The starting design is a helical minibinder of 88 residues that lays its first and third helices against a T9SS type A sorting domain-containing protein from Kaistella. Nothing here is measured: all structures and effects on binding are computed.

Target sequence: MALDNIKVYENVLATQNATKSTLKFYPNPVKDILTISDVKEISSYTIFDISGKKVLSNSAKTSKLELNVSQLKPGMYVVKANSDGVLKTFKFIKK

Starting design: MNLMRDFREIVRDINRGIEYDDRRLEARTIRHINRTIRRARREGNLRDPVVRMLLENLRIMRSMLRPYLAQLRAEAGEPGGEDDDDDD

Predicted starting complex, target first:
């Protein structure tokens, strides 16, 4: 039997420990603007809700990224960001 | 399919608890996660990749929910209660 949401769970599970080294994100919880910074350039990012649905995605060319997340519903989210060719993942709560 | 039903209910309750700052709902949801993980480990096919994936997602949700609940309780002036019933 196929489960209805198996593919969306796969996206959430594809996280790695990106909270180490140099990537920072704040505030958490966030209401409107999520700041993501790294010592290296961030080249792209994708935000998924906790069910694995992609809700925002874009390229970037900056070490400090300010994302307007005011349109997202309250909940838990996962971000995957490419920084200097390394995929970094973190999770935040949107209020 | 009990595990999937529990998973969907847990996600819904988490999102509602965040939307309404409902500390009691979030505390109950952590307990629901714990019960669901324990039941799946006793009764579930742990070799099934879907089951393993759902369990990992439940653990991730719990890991985010615990510090959030602690923050809400601190803002409300409550003692740091704990819902630390871990599976394993």
């Amino acid at each position: 039997m196929a489960l209805d949401n198996i593919k969306v769970y796969e996206n959430v599970l594809a996280t790695q420990n990106a909270t180490k080294s140099t990537l920072k994100f704040y505030p958490n919880p966030v209401k409107d603007i999520l700041t993501i910074s790294d010592v290296k350039e961030i080249s792209s990012y994708t935000i998924f809700d906790i069910s694995g649905k992609k809700v925002l995605s874009n390229s970037a060319k900056t070490s400090k990224l300010e994302l307007n997340v005011s349109q997202l519903k309250p909940g838990m989210y996962v971000v995957k960001a490419n920084s200097d060719g390394v995929l970094k993942t973190f999770k935040f709560i949107k209020k | 399919m009990n595990l999937m039903r529990d998973f969907r209910e847990i996600v819904r309750d988490i999102n509602r608890g965040i939307e309404y700052d409902d500390r009691r709902l979030e505390a109950r949801t952590i307990r629901h996660i714990n019960r669901t993980i324990r039941r799946a480990r006793r009764e579930g096919n742990l070799r099934d990749p879907v089951v393993r994936m759902l369990l990992e997602n439940l653990r991730i949700m719990r890991s985010m929910l615990r510090p959030y609940l602690a923050q809400l309780r601190a803002e409300a002036g409550e003692p740091g209660g704990e819902d630390d019933d871990d599976d394993d």

On the binder's first helix, Val11, Ile14 and Ile18 meet target Ile50, Met76 and Ile93, respectively. On its third, Met53 and Asn57 lie against the target helix bearing Leu13, while Met64 nestles among target Met76, Lys91 and Phe92. Each round alters the working design, the best so far, and is compared with it.

What is the expected binding outcome of I18Q, N57M and M61L?

Prediction: Probably much weaker binding. Beforehand, Ile18 covers target Pro74, Gly75 and Ile93, Asn57 meets target Val12 and Leu13, and Met61 touches target Ile50. The variant cannot be placed reliably. Polar glutamine may suit the first patch poorly, but any of the changes could be responsible.

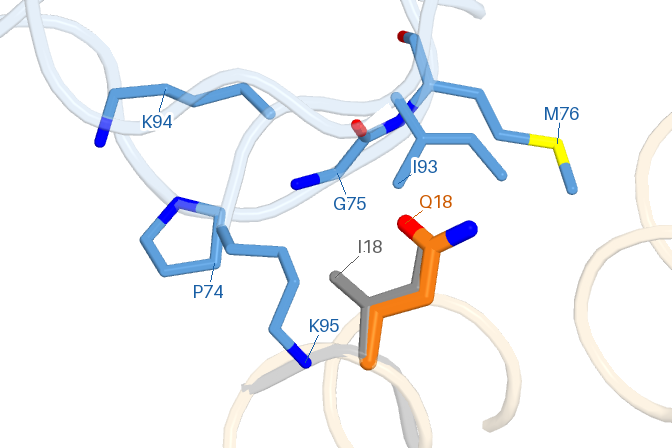
Overlay of I18Q near target Pro74, Gly75 and Ile93, with the old side chain gray, the new one orange and target residues blue. These views use one predicted model apiece and draw its polar contacts as dashes; some don't hold up in repeat predictions, and the text doesn't count them.

In the computational model, do F7A, E56D and M61D tighten or loosen the complex?

Prediction: They loosen it greatly. Phe7 originally rests on target Tyr9 and Met61 on target Ile50, while Glu56 has no lasting partner. No dependable arrangement remains, possibly because an aromatic contact is removed and a charge introduced beside a nonpolar residue.

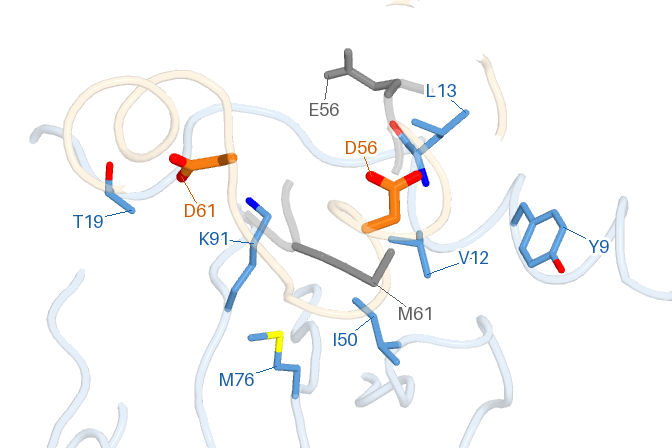
Overlay of M61D and E56D, with target Tyr9, Leu13 and Ile50.

Does N57T improve complementarity at the interface?

Prediction: Yes, modelled binding improves, and N57T enters the working design. Asn57 lies against target Val12 and Leu13, whereas Thr57 just grazes target Ile50. A compact, less polar residue may let the third helix settle better, though so light a contact hardly explains the gain.

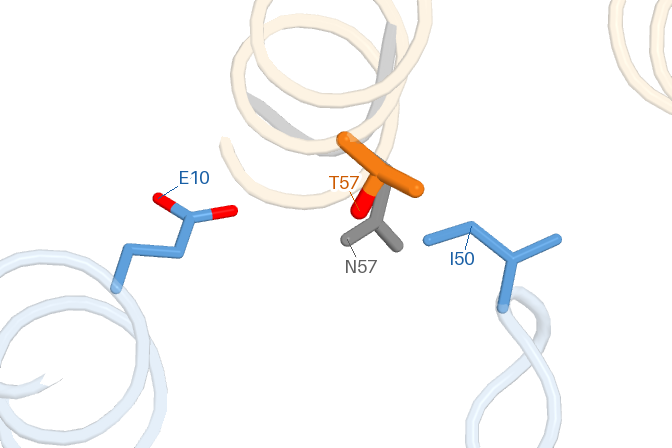
Overlay of N57T near target Glu10 and Ile50.

How does the M64K variant fare against the working design?

Prediction: It fares far worse. Met64 fits among target Met76, Lys91 and Phe92, but with lysine the binder has no convincing placement. The side chains are similar in length, so the likely trouble is a positive charge in a nonpolar site beside target Lys91.

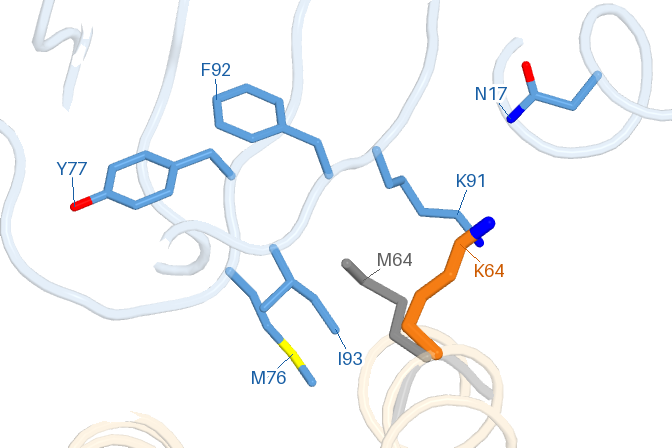
Overlay of M64K near target Met76, Lys91 and Phe92.

What should D21Y, T57I and M64F do to binding?

Prediction: Probably diminish it sharply. The changes remove the salt bridge from binder loop residue Asp21 to target Lys95, enlarge Thr57 beside target Ile50, and put a rigid ring where Met64 meets target Met76. Crowding is plausible, but the variant's position is too uncertain to tell.

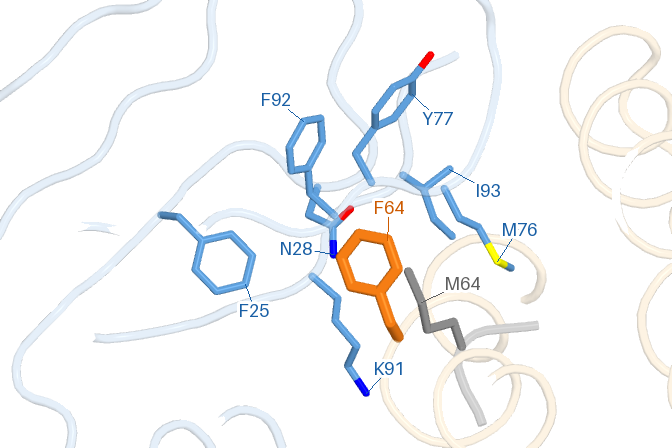
Overlay of M64F among target Met76, Lys91 and Phe92.

Do V11K, D21N and Y68L tighten or loosen the modelled complex?

Prediction: Neither appreciably, so they are not kept. Lys11 preserves valine's contact with target Ile50 and adds a hydrogen bond to target Ser51. Asn21 gives up the salt bridge. Leu68 keeps target Ile93, which binder Met64 now also reaches, but loses target Pro29. Gains and losses may cancel.

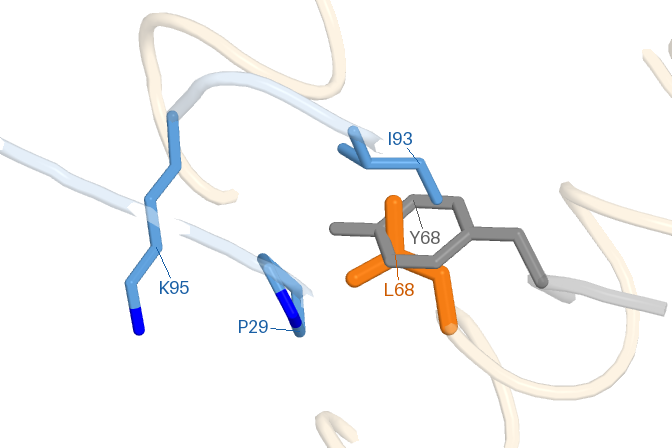
Y68L beside target Pro29, Ile93 and Lys95.

Do I14Q, E19D and R52K improve the fit to the target?

Prediction: No, computed binding is far worse. Ile14 normally rests on target Met76 and Glu19 on target Pro74, while Arg52 makes no regular contact. The variant finds no clear seat. A polar amide against target Met76 is a reasonable suspect, though it is not tested alone.

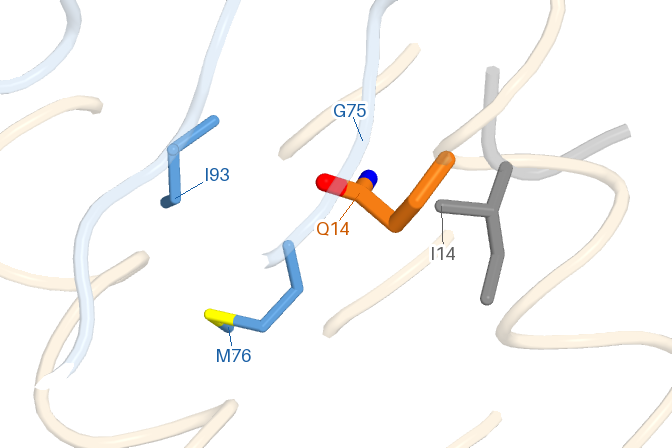
I14Q beside target Gly75, Met76 and Ile93.

How does I60M compare with the working design?

Prediction: It fares about equally and is not adopted. Ile60, on the third helix, touches target Lys91, and the longer methionine also reaches target Ile50 and Val78. The extra contacts bring no evident benefit, perhaps because ordering a flexible side chain has a cost.

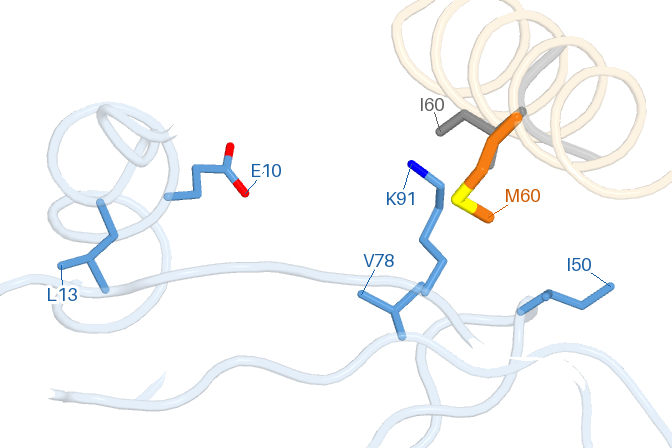
I60M with target Ile50, Val78 and Lys91.

What is the expected effect of R52L?

Prediction: Probably unchanged binding, and Arg52 stays. Neither residue holds a contact with the target from this third-helix position, which may be why removing the charge matters little.

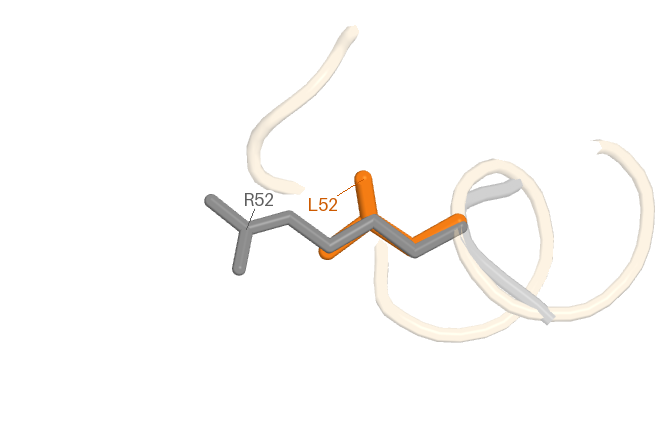
Overlay of R52L, with no target residue near enough to draw.

In the model, do N15L, M53I and M64W tighten or loosen the complex?

Prediction: They loosen it severely. In the working design, Asn15 skims target Pro74, Gly75 and Met76, Met53 touches target Ile6, and Met64 occupies its site by target Phe92. The variant has no reliable placement. Tryptophan may be too bulky there, although the other changes could contribute.

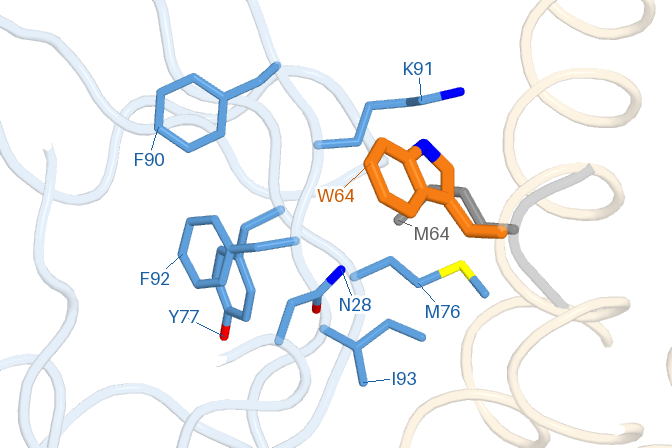
Overlay of M64W near target Met76, Lys91 and Phe92.

Does I18P make the interface more complementary?

Prediction: No, expected binding falls steeply. Ile18 now lies across target Gly75, Ile93 and Lys95, and with proline no trustworthy complex emerges. Proline lacks the backbone hydrogen used in helical bonding, so it may distort the first helix as well as covering less surface.

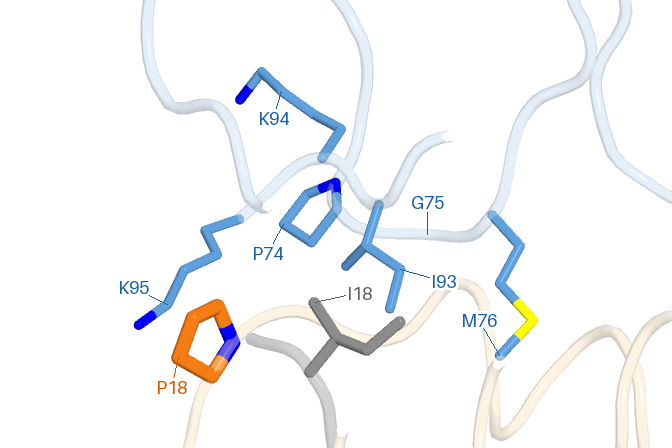
Overlay of I18P near target Gly75, Ile93 and Lys95.

How does a variant with I14H, I18L and D21E fare?

Prediction: Far worse than the working design. Ile14's contact with target Met76, Ile18's with target Ile93 and Asp21's bridge to target Lys95 give way to an uncertain arrangement. Histidine adds polarity, while leucine and glutamate alter shape or reach, and their effects cannot be separated.

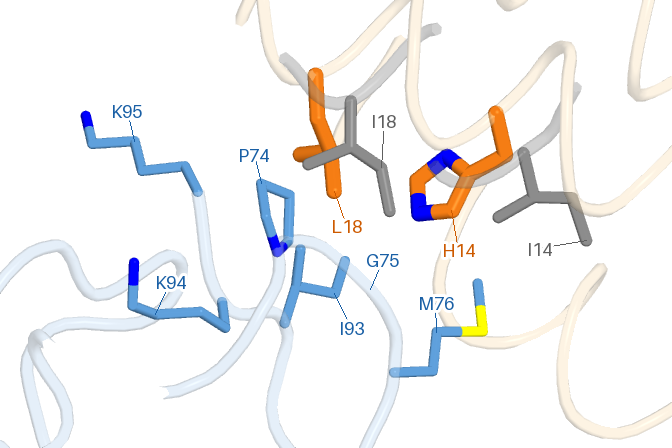
I18L and I14H with target Gly75, Met76 and Ile93.

What binding outcome is expected from T57N, I60Y and M64D?

Prediction: Probably greatly diminished binding. Asn57 trades target Ile50 for Tyr9 and Leu13, hydrogen bonding to the tyrosine's backbone, and binder position 60 moves from target Lys91 to Leu13. Asp64 forms a salt bridge with target Lys91 but loses target Phe92, while binder Met61 leaves target Ile50 and Met76. The new polar bonds apparently cannot repay the lost nonpolar packing.

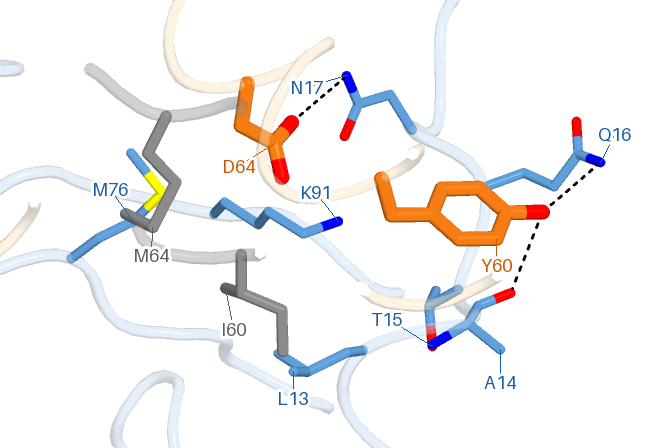
M64D and I60Y with target Leu13, Met76 and Lys91.

Do V51T, M53V and D83E tighten or loosen the computed complex?

Prediction: They tighten it, and all three join the working design. Where Met53 touches target Ile6, Val53 sits against target Tyr9 and Leu13. Binder positions 51 and 83, on the third and fourth helices, have no persistent contact before or after. Valine's fit against the target helix is the likeliest explanation, but it is not isolated.

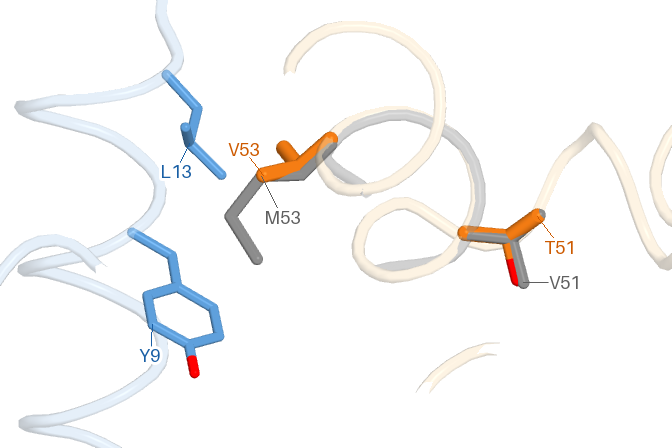
Overlay of M53V and V51T with target Tyr9 and Leu13.

Do I14F, M64K and L65I improve complementarity?

Prediction: No, modelled binding worsens drastically. All three original residues touch target Met76, and the variant cannot be positioned with confidence. M64K is already damaging alone in an earlier round, so little can be concluded about its companions.

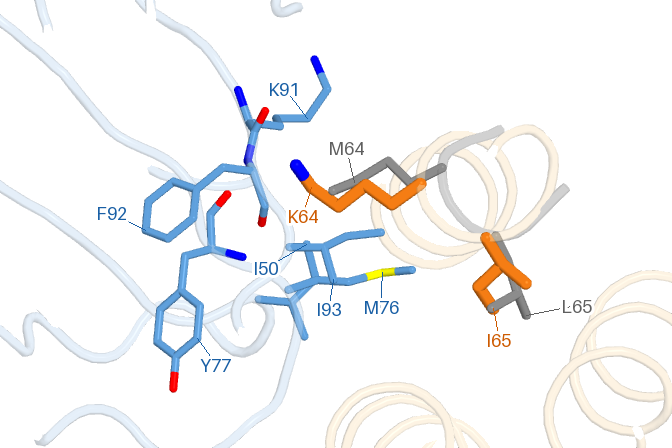
Overlay of M64K and L65I near target Met76, Lys91 and Phe92.

How does M64S fare beside the working design?

Prediction: It fares much worse. Serine keeps target Met76 but loses target Lys91 and Phe92. Binder Asn15 gains a hydrogen bond to the backbone of target Met76, while binder Ile18 loses target Lys95. A small polar side chain seems unable to fill methionine's space.

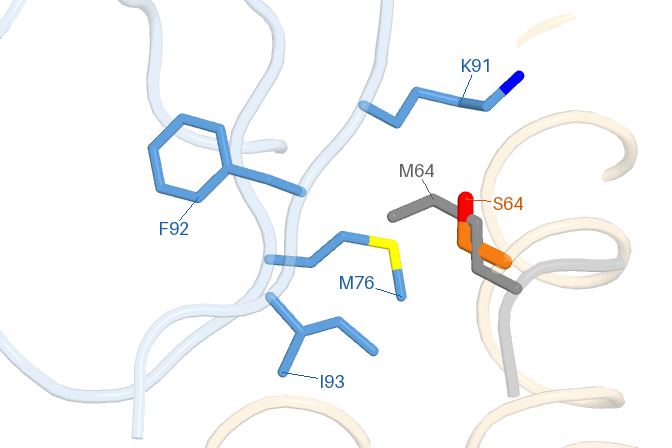
M64S with target Met76, Lys91 and Phe92.

What are E19I, D21Y and M64Q expected to do to binding?

Prediction: Probably weaken it greatly. Glu19 rests on target Pro74, Asp21 now only brushes target Lys95, and Met64 spans target Met76, Lys91 and Phe92. No well-defined complex follows the changes. Glutamine has roughly methionine's reach, so its polarity may be at fault, though the other changes cloud this.

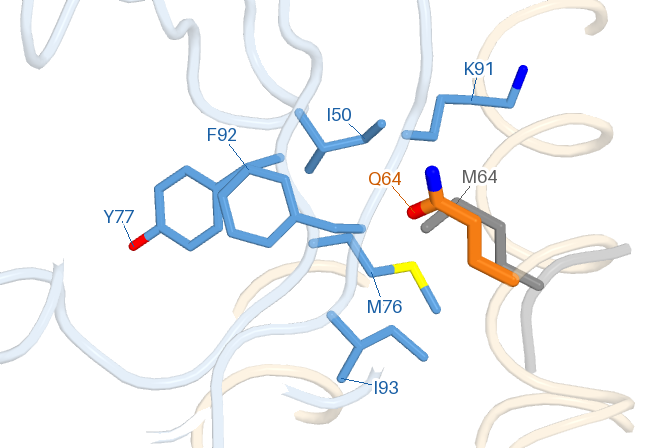
Overlay of M64Q near target Met76, Lys91 and Phe92.

In the model, does I18T tighten or loosen the complex?

Prediction: It loosens it by a wide margin. Threonine retains target Lys95 but loses target Gly75 and Ile93. New contacts from binder Phe7 to target Tyr9 and binder Ile60 to target Leu13 do not compensate. Threonine branches like isoleucine, suggesting that nonpolar bulk is what is missing.

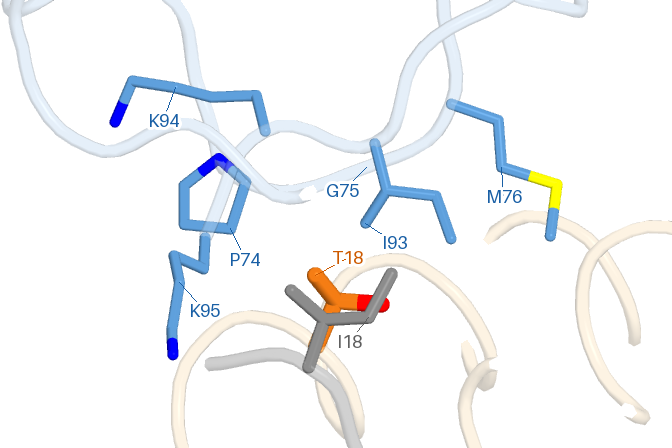
I18T beside target Gly75, Ile93 and Lys95.

Does N15D improve the match to the target?

Prediction: No, computed binding worsens. Both residues skim target Pro74, Gly75 and Met76 from the first helix, so the contacts do not explain the drop. One possibility is that a negative charge sits poorly near the target's backbone carbonyls.

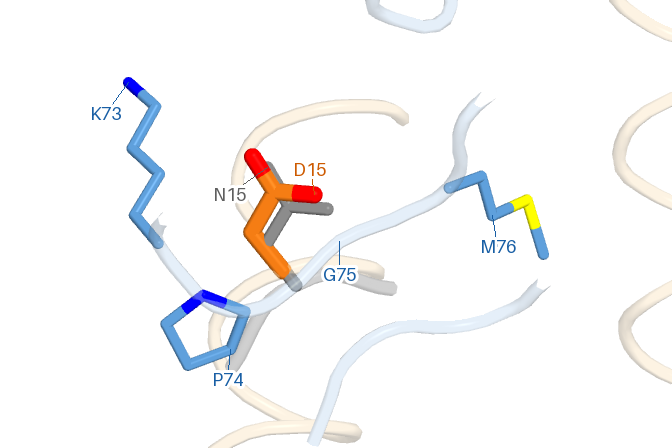
N15D near target Lys73, Pro74, Gly75 and Met76.

The best design overall carries V51T, M53V, N57T and D83E, and is predicted to bind far better than the start, with a confidently modelled interface.

Final design: MNLMRDFREIVRDINRGIEYDDRRLEARTIRHINRTIRRARREGNLRDPVTRVLLETLRIMRSMLRPYLAQLRAEAGEPGGEEDDDDD

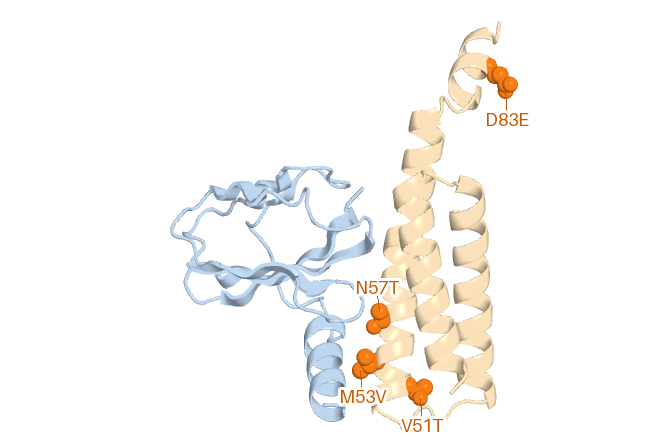
The whole final complex, with the target pale blue, the binder pale orange and side chains that differ from the start as orange spheres.

What does this target want from a binder?

The predictions favor a nonpolar face on two helices, gathered around target Met76, which binder Ile14, Met61, Met64 and Leu65 all touch. Single changes argue most clearly for long, flexible, uncharged methionine at position 64, reaching target Lys91 and Phe92, and for isoleucine at 18, covering target Gly75 and Ile93. The case for keeping Ile14 and Met61 rests on combined changes. Compact residues are favored on the third helix: Thr57 against target Ile50 and, less certainly, Val53 against target Tyr9 and Leu13. Binder positions 52 and 60 tolerate leucine and methionine, respectively, without gain.

The predictions disfavor lysine or serine at binder position 64, proline or threonine at 18, and aspartate at 15. Every combination with an aromatic or polar replacement for Met64 also fares badly. Added hydrogen bonds and salt bridges are not expected to make up for disturbed nonpolar packing.